# Substitutions in a minibinder against a PRC-barrel protein

Target, a PRC-barrel domain-containing protein from Erythrobacteraceae: MTDTHDRFDELEDLGHWQLVNHEQDIRGFPVMDQTGKSYGTIKDLLVDKTKEHVAAVRLDDGRMVAASNLEIRNREVIYHNDGAASRMDYARVRRPD

Starting binder, 81 residues: QPPYAPMPKKMEGKFGRELRANYEAALRELARVRRRLRAAEARGGRSAANRRRVRELRERVRSLENELSDYIELYQEGVSN

A model of the two together, with the target as the first chain:
Amino acid sequence: MTDTHDRFDELEDLGHWQLVNHEQDIRGFPVMDQTGKSYGTIKDLLVDKTKEHVAAVRLDDGRMVAASNLEIRNREVIYHNDGAASRMDYARVRRPD
Amino acid sequence: QPPYAPMPKKMEGKFGRELRANYEAALRELARVRRRLRAAEARGGRSAANRRRVRELRERVRSLENELSDYIELYQEGVSN
């Protein structure tokens, strides 16, 4: 997989990058909106390689959701549509040296 | 420093192309849903079924607007240092 100048890439395609905290691996988790309605399921994490964190998620249907709008609760993820989403949900990644 | 840019600018690479494609598709869908919402609103609130349809269409509009906002945010992050 070649990534000559792309700042963002999917974690699954970055075979050598890892989440610093494995408990933040929310792939496969359901996403619910604030009313409890399903918003989709997380397929992959979109990594910002420059800032070394998860910037967004890719849903099963191809949509992208910014991590700043997501809140992790137990075994589910809440999408906040009012801009009040938890910024504590940014997951850090690292590249092996 | 560039002036404010409320619309996405061209971004290089695979991610940029996918982001722009998702943005444009969501924009087209939003236009379609807004037309349906206005038609449902024009029928008024006399029917419980129509009131549910209006609520559902309004939720869809908000979801699409949020989707577009997410794409703009990601684009702006991707073009900034």

The binder laid two helices across target strands and neighboring loops. The site combined nonpolar target residues (F8, L46, A56, M64, A66) with polar and charged ones (R7, D48, R58, S68, N69). Every structure here, and every gain, loss or tie, was computed rather than measured.

## E67P + E77Q

On binder helix 2, E67 rested against target R63. E77 formed salt bridges with target R7 and K51, made a backbone hydrogen bond with R7 and touched F8. The mutant scored below the starting design, which remained the incumbent. P67 still met R63, but Q77 kept only the backbone bond. Lost charge pairing or a proline-strained helix could have been responsible.

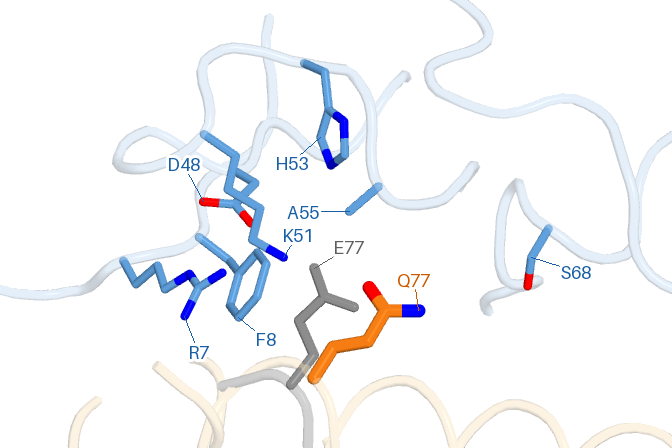
E77Q, with the old side chain gray, the new one orange, and target residues including R7, F8 and K51 blue. In every panel, a dashed line is a polar contact in that particular model; only those that persist from model to model count as bonds in the text.

## E59V

E59, on binder helix 2, grazed target K37. Predicted affinity fell. Valine made no lasting target contact, suggesting that even a loosely placed acid near that lysine was useful.

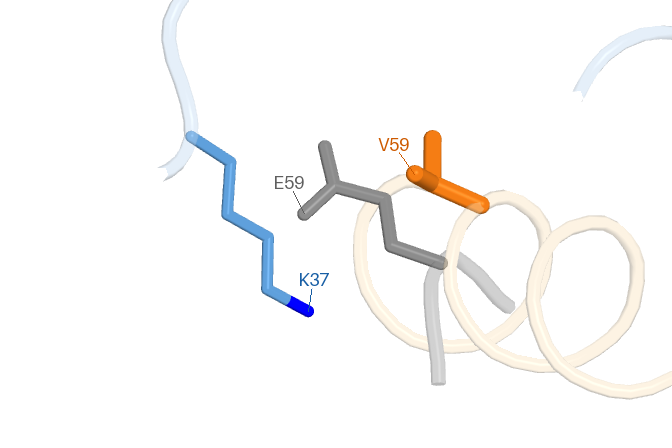
E59V beside target K37.

## V33A + E59D

Binder V33, on helix 1, had no stable target contact, while E59 skimmed target K37. This mutant outperformed the incumbent in silico and replaced it. A33 and D59 gained no contacts, but binder M11 now met target F8, and binder D70 met target Y79. The contacts did not reveal which substitution helped.

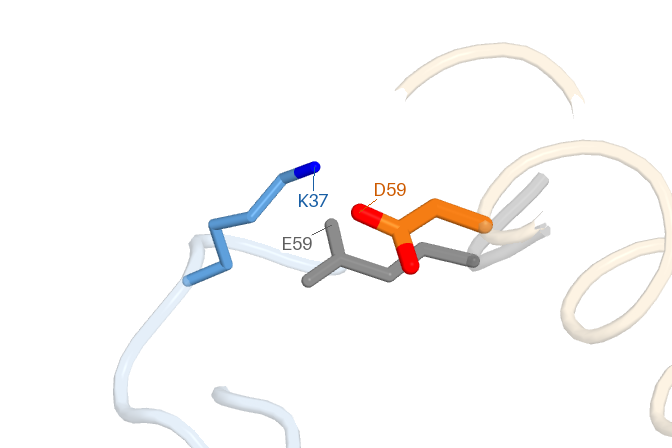
E59D beside target K37.

## D70K

D70, on binder helix 2, lay against target V65 and hydrogen-bonded to N69, Y79 and the A66 backbone. The modelled interaction became far weaker. No reliable binding arrangement emerged, perhaps because a long, positive side chain could not fit this close-packed spot.

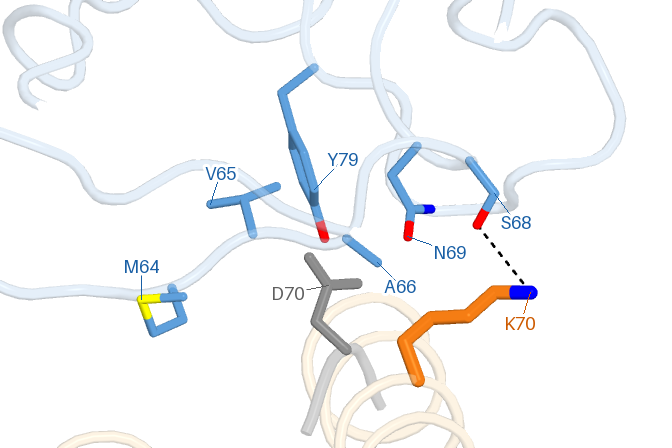
D70K among target V65, A66, N69 and Y79.

## K14N + D70Y

K14, on binder helix 1, brushed target D6, while D70 bonded to target A66, N69 and Y79. The mutant scored far below the incumbent and could not be placed with confidence. Crowding by tyrosine was plausible, although K14N may have contributed.

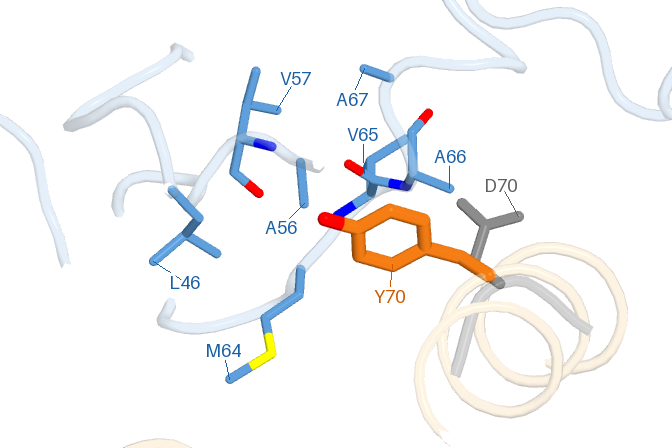
D70Y, overlaid on the earlier design's pose, near target M64, V65 and A66.

## E18I + E67D

E18, on binder helix 1, formed a salt bridge with target R58, and E67 leaned on target R63. Predicted affinity fell sharply, with no dependable complex to inspect. Isoleucine cannot form that bridge, and aspartate is shorter and less suited to helices than glutamate, so either could have mattered.

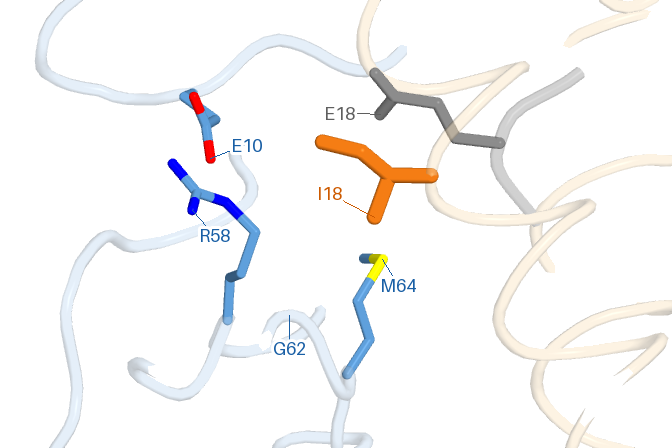
E18I near target E10, R58, G62 and M64.

## F15I

F15, on binder helix 1, sat against target F8 and M64. The modelled interaction grew stronger, and F15I was carried forward. Isoleucine contacted target F8 and L46, while binder K14 gained a salt bridge with target E10, despite nearing the positive R58. Binder E77 also touched F8. A smaller hydrophobic side chain may have let the helix settle more favorably.

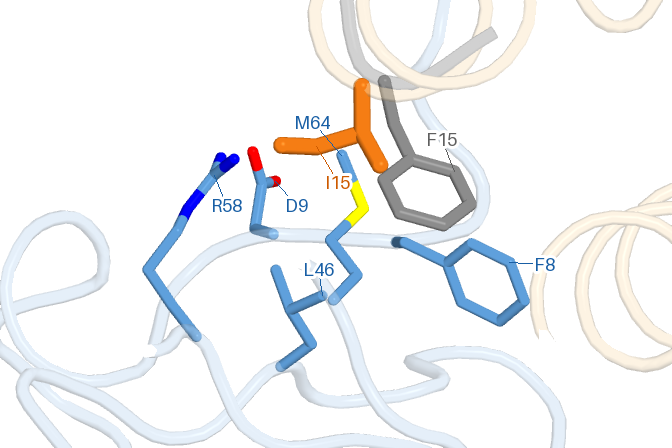
F15I among target F8, L46 and M64.

## M11F + K14R

Binder loop residue M11 touched target F8, and K14 paired with target E10. The mutant underperformed in silico. Yet F11 reached target R7 as well as F8, and R14 bridged to target D9, E10 and D13 while remaining near R58. These richer contacts did not explain the decline.

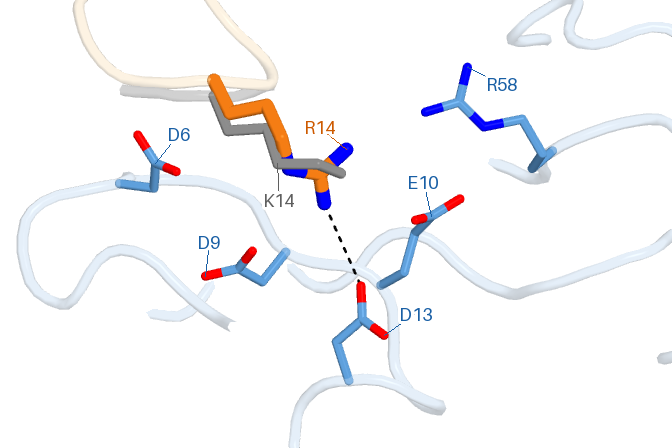
K14R near target D9, E10, D13 and R58.

## K14Q + E77D

Binder K14 paired with target E10, while E77 hydrogen-bonded with target R7 and H53 and lay against F8 and D48. Predicted affinity dropped steeply. No trustworthy placement was found, possibly because removing one charge and shortening the reach of another loosened both helices' hold.

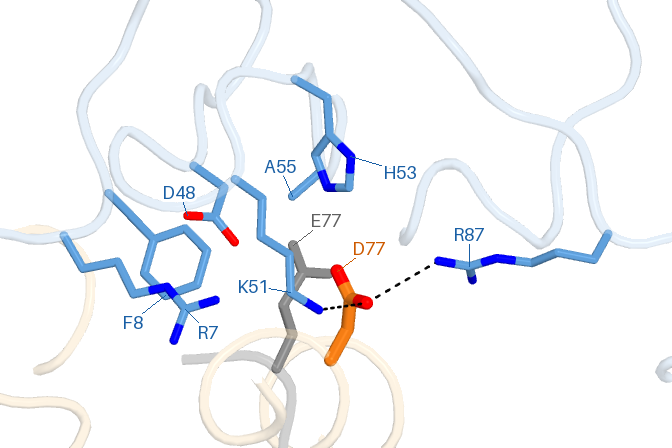
E77D near target R7, F8, D48 and H53.

## D59Q + G78L

On binder helix 2, D59 lay just within reach of target K37, and G78 of target R7 and F8. The mutant scored far below the incumbent. L78 met F8, but Q59 lost touch with the target, and binder M11, D70 and L74 lost packing against target F8, V65 and A55, respectively. Either the missing acid or the disturbed packing could have been costly.

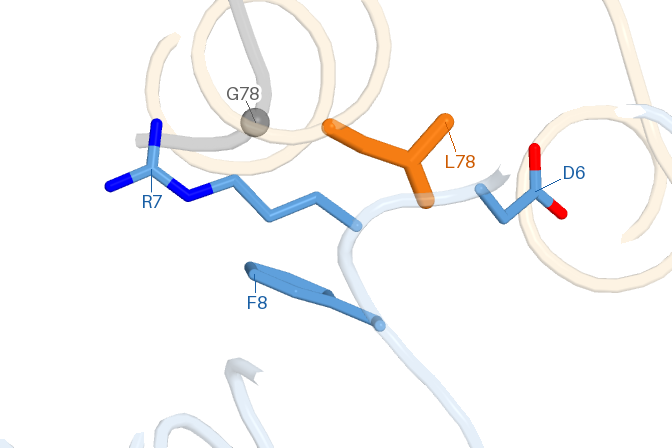
G78L beside target D6, R7 and F8.

## E67A + G78E

Binder E67 rested on target R63, and G78 grazed target R7 and F8. The modelled interaction weakened greatly. E78 gained a salt bridge with R7, but A67 left R63, binder M11 left F8, and binder K14 switched from target E10 to D13. The new charge pairing apparently could not offset the losses.

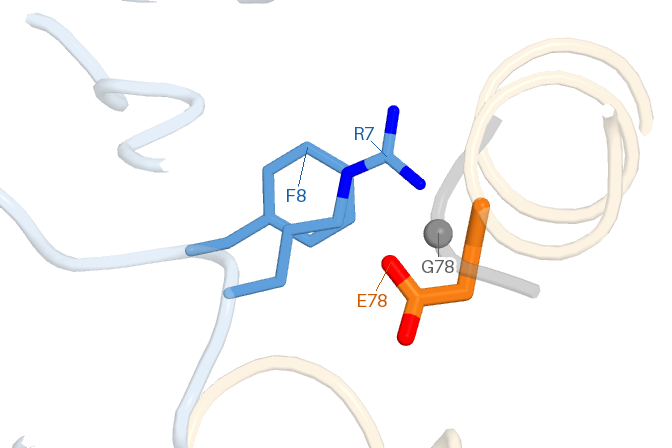
G78E beside target R7 and F8.

## E12K + D59Q

Binder loop residue E12 lightly touched target D6, as D59 did target K37. This mutant underperformed by a wide margin in silico. K12 gained no firm hold on D6, and Q59 lost K37. A second large drop involving D59Q cast suspicion on it, though it was not tested alone.

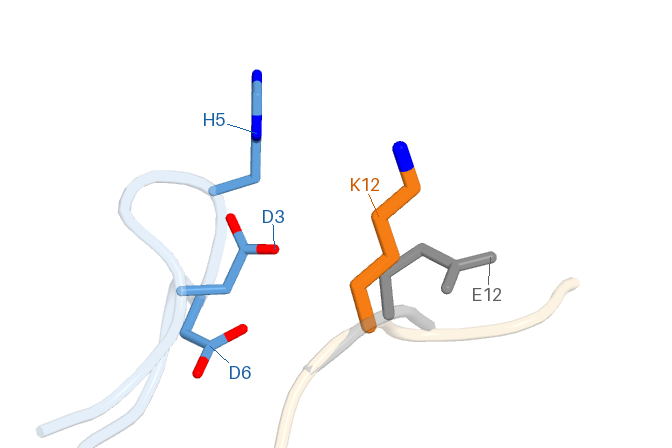
E12K near target D3, H5 and D6.

## E67D + E77Q

Binder E67 contacted target R63, while E77 engaged target R7, F8, D48 and H53. Predicted affinity fell. D67 formed a salt bridge with R63, but Q77 again retained only its backbone bond with R7. That recurring loss suggested glutamate suited position 77 despite the nearby negative D48.

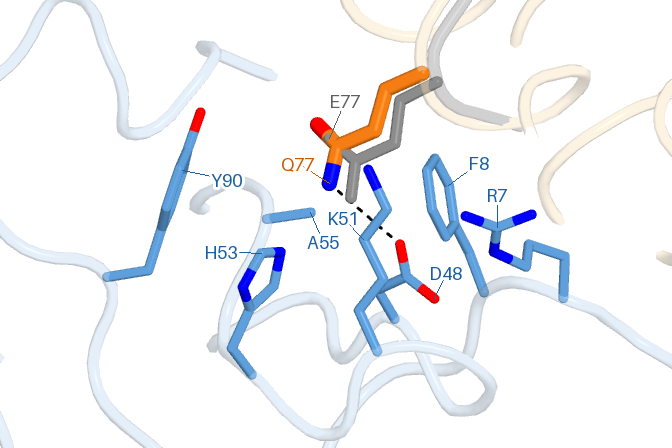
E77Q near target R7, F8, D48 and H53.

## E18M + D70V

Binder E18 paired with target R58, and D70 hydrogen-bonded to target N69 and Y79. The mutant scored about level with the incumbent, which was retained. The binder shifted, with M18 lying against target R58 and M64, V70 against target A66, and D59 bonding to target N81. Nonpolar packing may have offset the lost polar bonds, with compact valine fitting where lysine and tyrosine apparently had not.

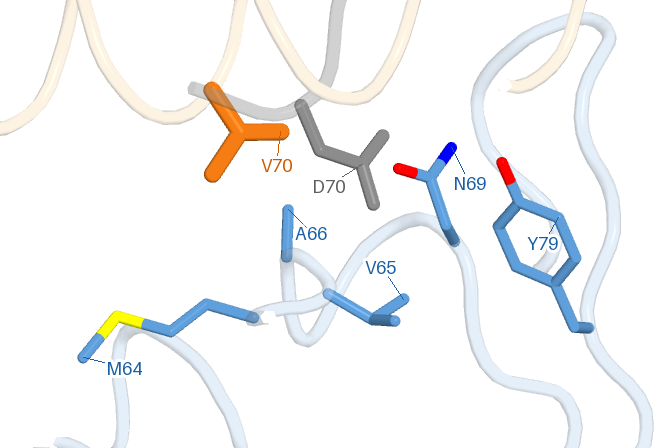
D70V among target V65, A66, N69 and Y79.

## G13K + L74F

Binder loop residue G13 brushed target D6, while L74, on helix 2, nestled against target A55, A56 and A66. The modelled interaction was much weaker, and no convincing complex formed. Phenylalanine may have been too bulky for the alanine patch, or the loop may have needed glycine's flexibility.

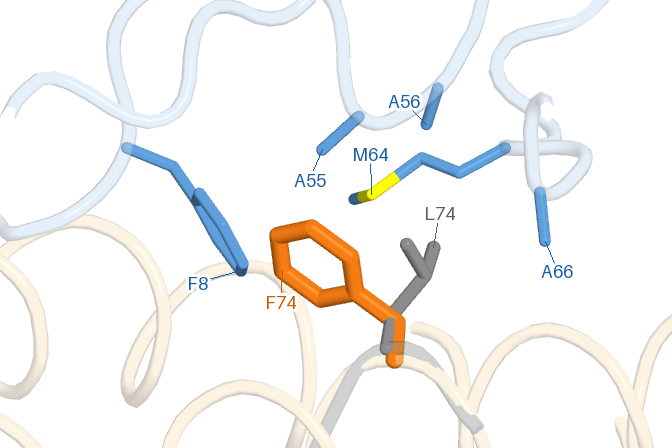
L74F, overlaid on the earlier design's pose, near target A55, A56 and A66.

## E12P + G78Y

Binder E12 had only glancing contact with target D6, as did G78 with target R7 and F8. Predicted affinity rose, and the mutant became the incumbent. P12 rested on target H5, while Y78 spread across target D6, R7 and F8 and hydrogen-bonded to D6 and R7. Binder I15 also gained contact with D6. Proline may have steadied the loop while tyrosine supplied both a broad ring and a polar tip, but their effects were not separated.

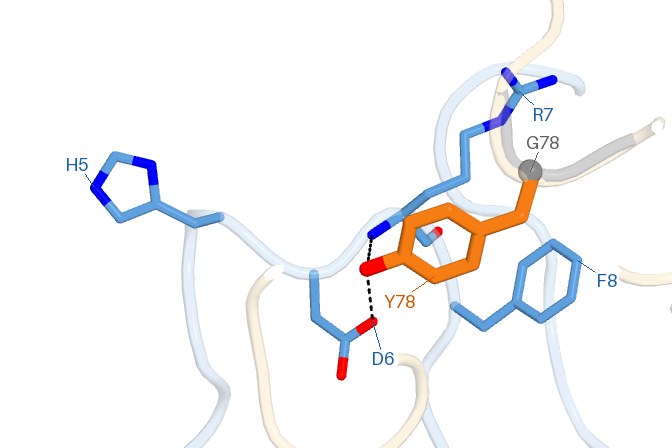
G78Y beside target H5, D6, R7 and F8.

## V33A + E59D + F15I + E12P + G78Y

The best design combined these substitutions and scored far above the start, with a confidently predicted interface.

Final binder: QPPYAPMPKKMPGKIGRELRANYEAALRELARARRRLRAAEARGGRSAANRRRVRELRDRVRSLENELSDYIELYQEYVSN

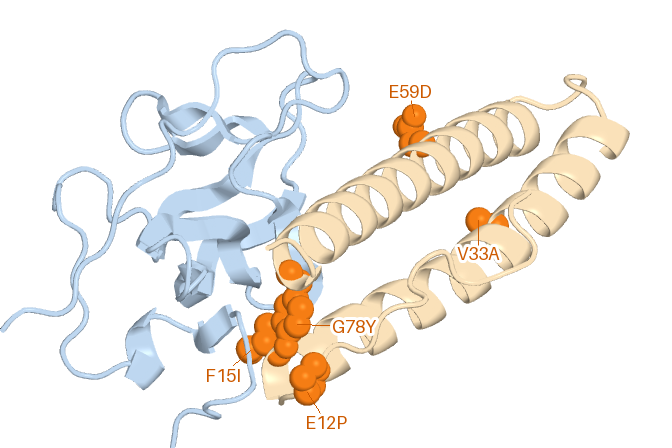
The final complex, with the target pale blue, the binder pale orange and side chains differing from the start as orange spheres.

## What the target wanted from a binder

The predictions favored a nonpolar center of moderately sized side chains: binder I15 against target F8 and L74 on the alanine patch, with the unvaried L19 and Y71 covering target M64. At the edge, binder P12 and Y78 were favored together against the target's H5–F8 stretch.

Around that center, the favored design kept binder K14 facing target E10, E18 facing R58, E67 on R63, E77 beside R7 and H53, and an acid at 59 near K37. Binder position 70 appeared to need a compact residue, either hydrogen-bonding aspartate or, alongside M18, valine.

The predictions argued against long or bulky residues at binder positions 70 and 74, neutralizing 59, and shortening or neutralizing E77, although much of that evidence came from paired substitutions. Extra salt bridges did not reliably raise predicted affinity.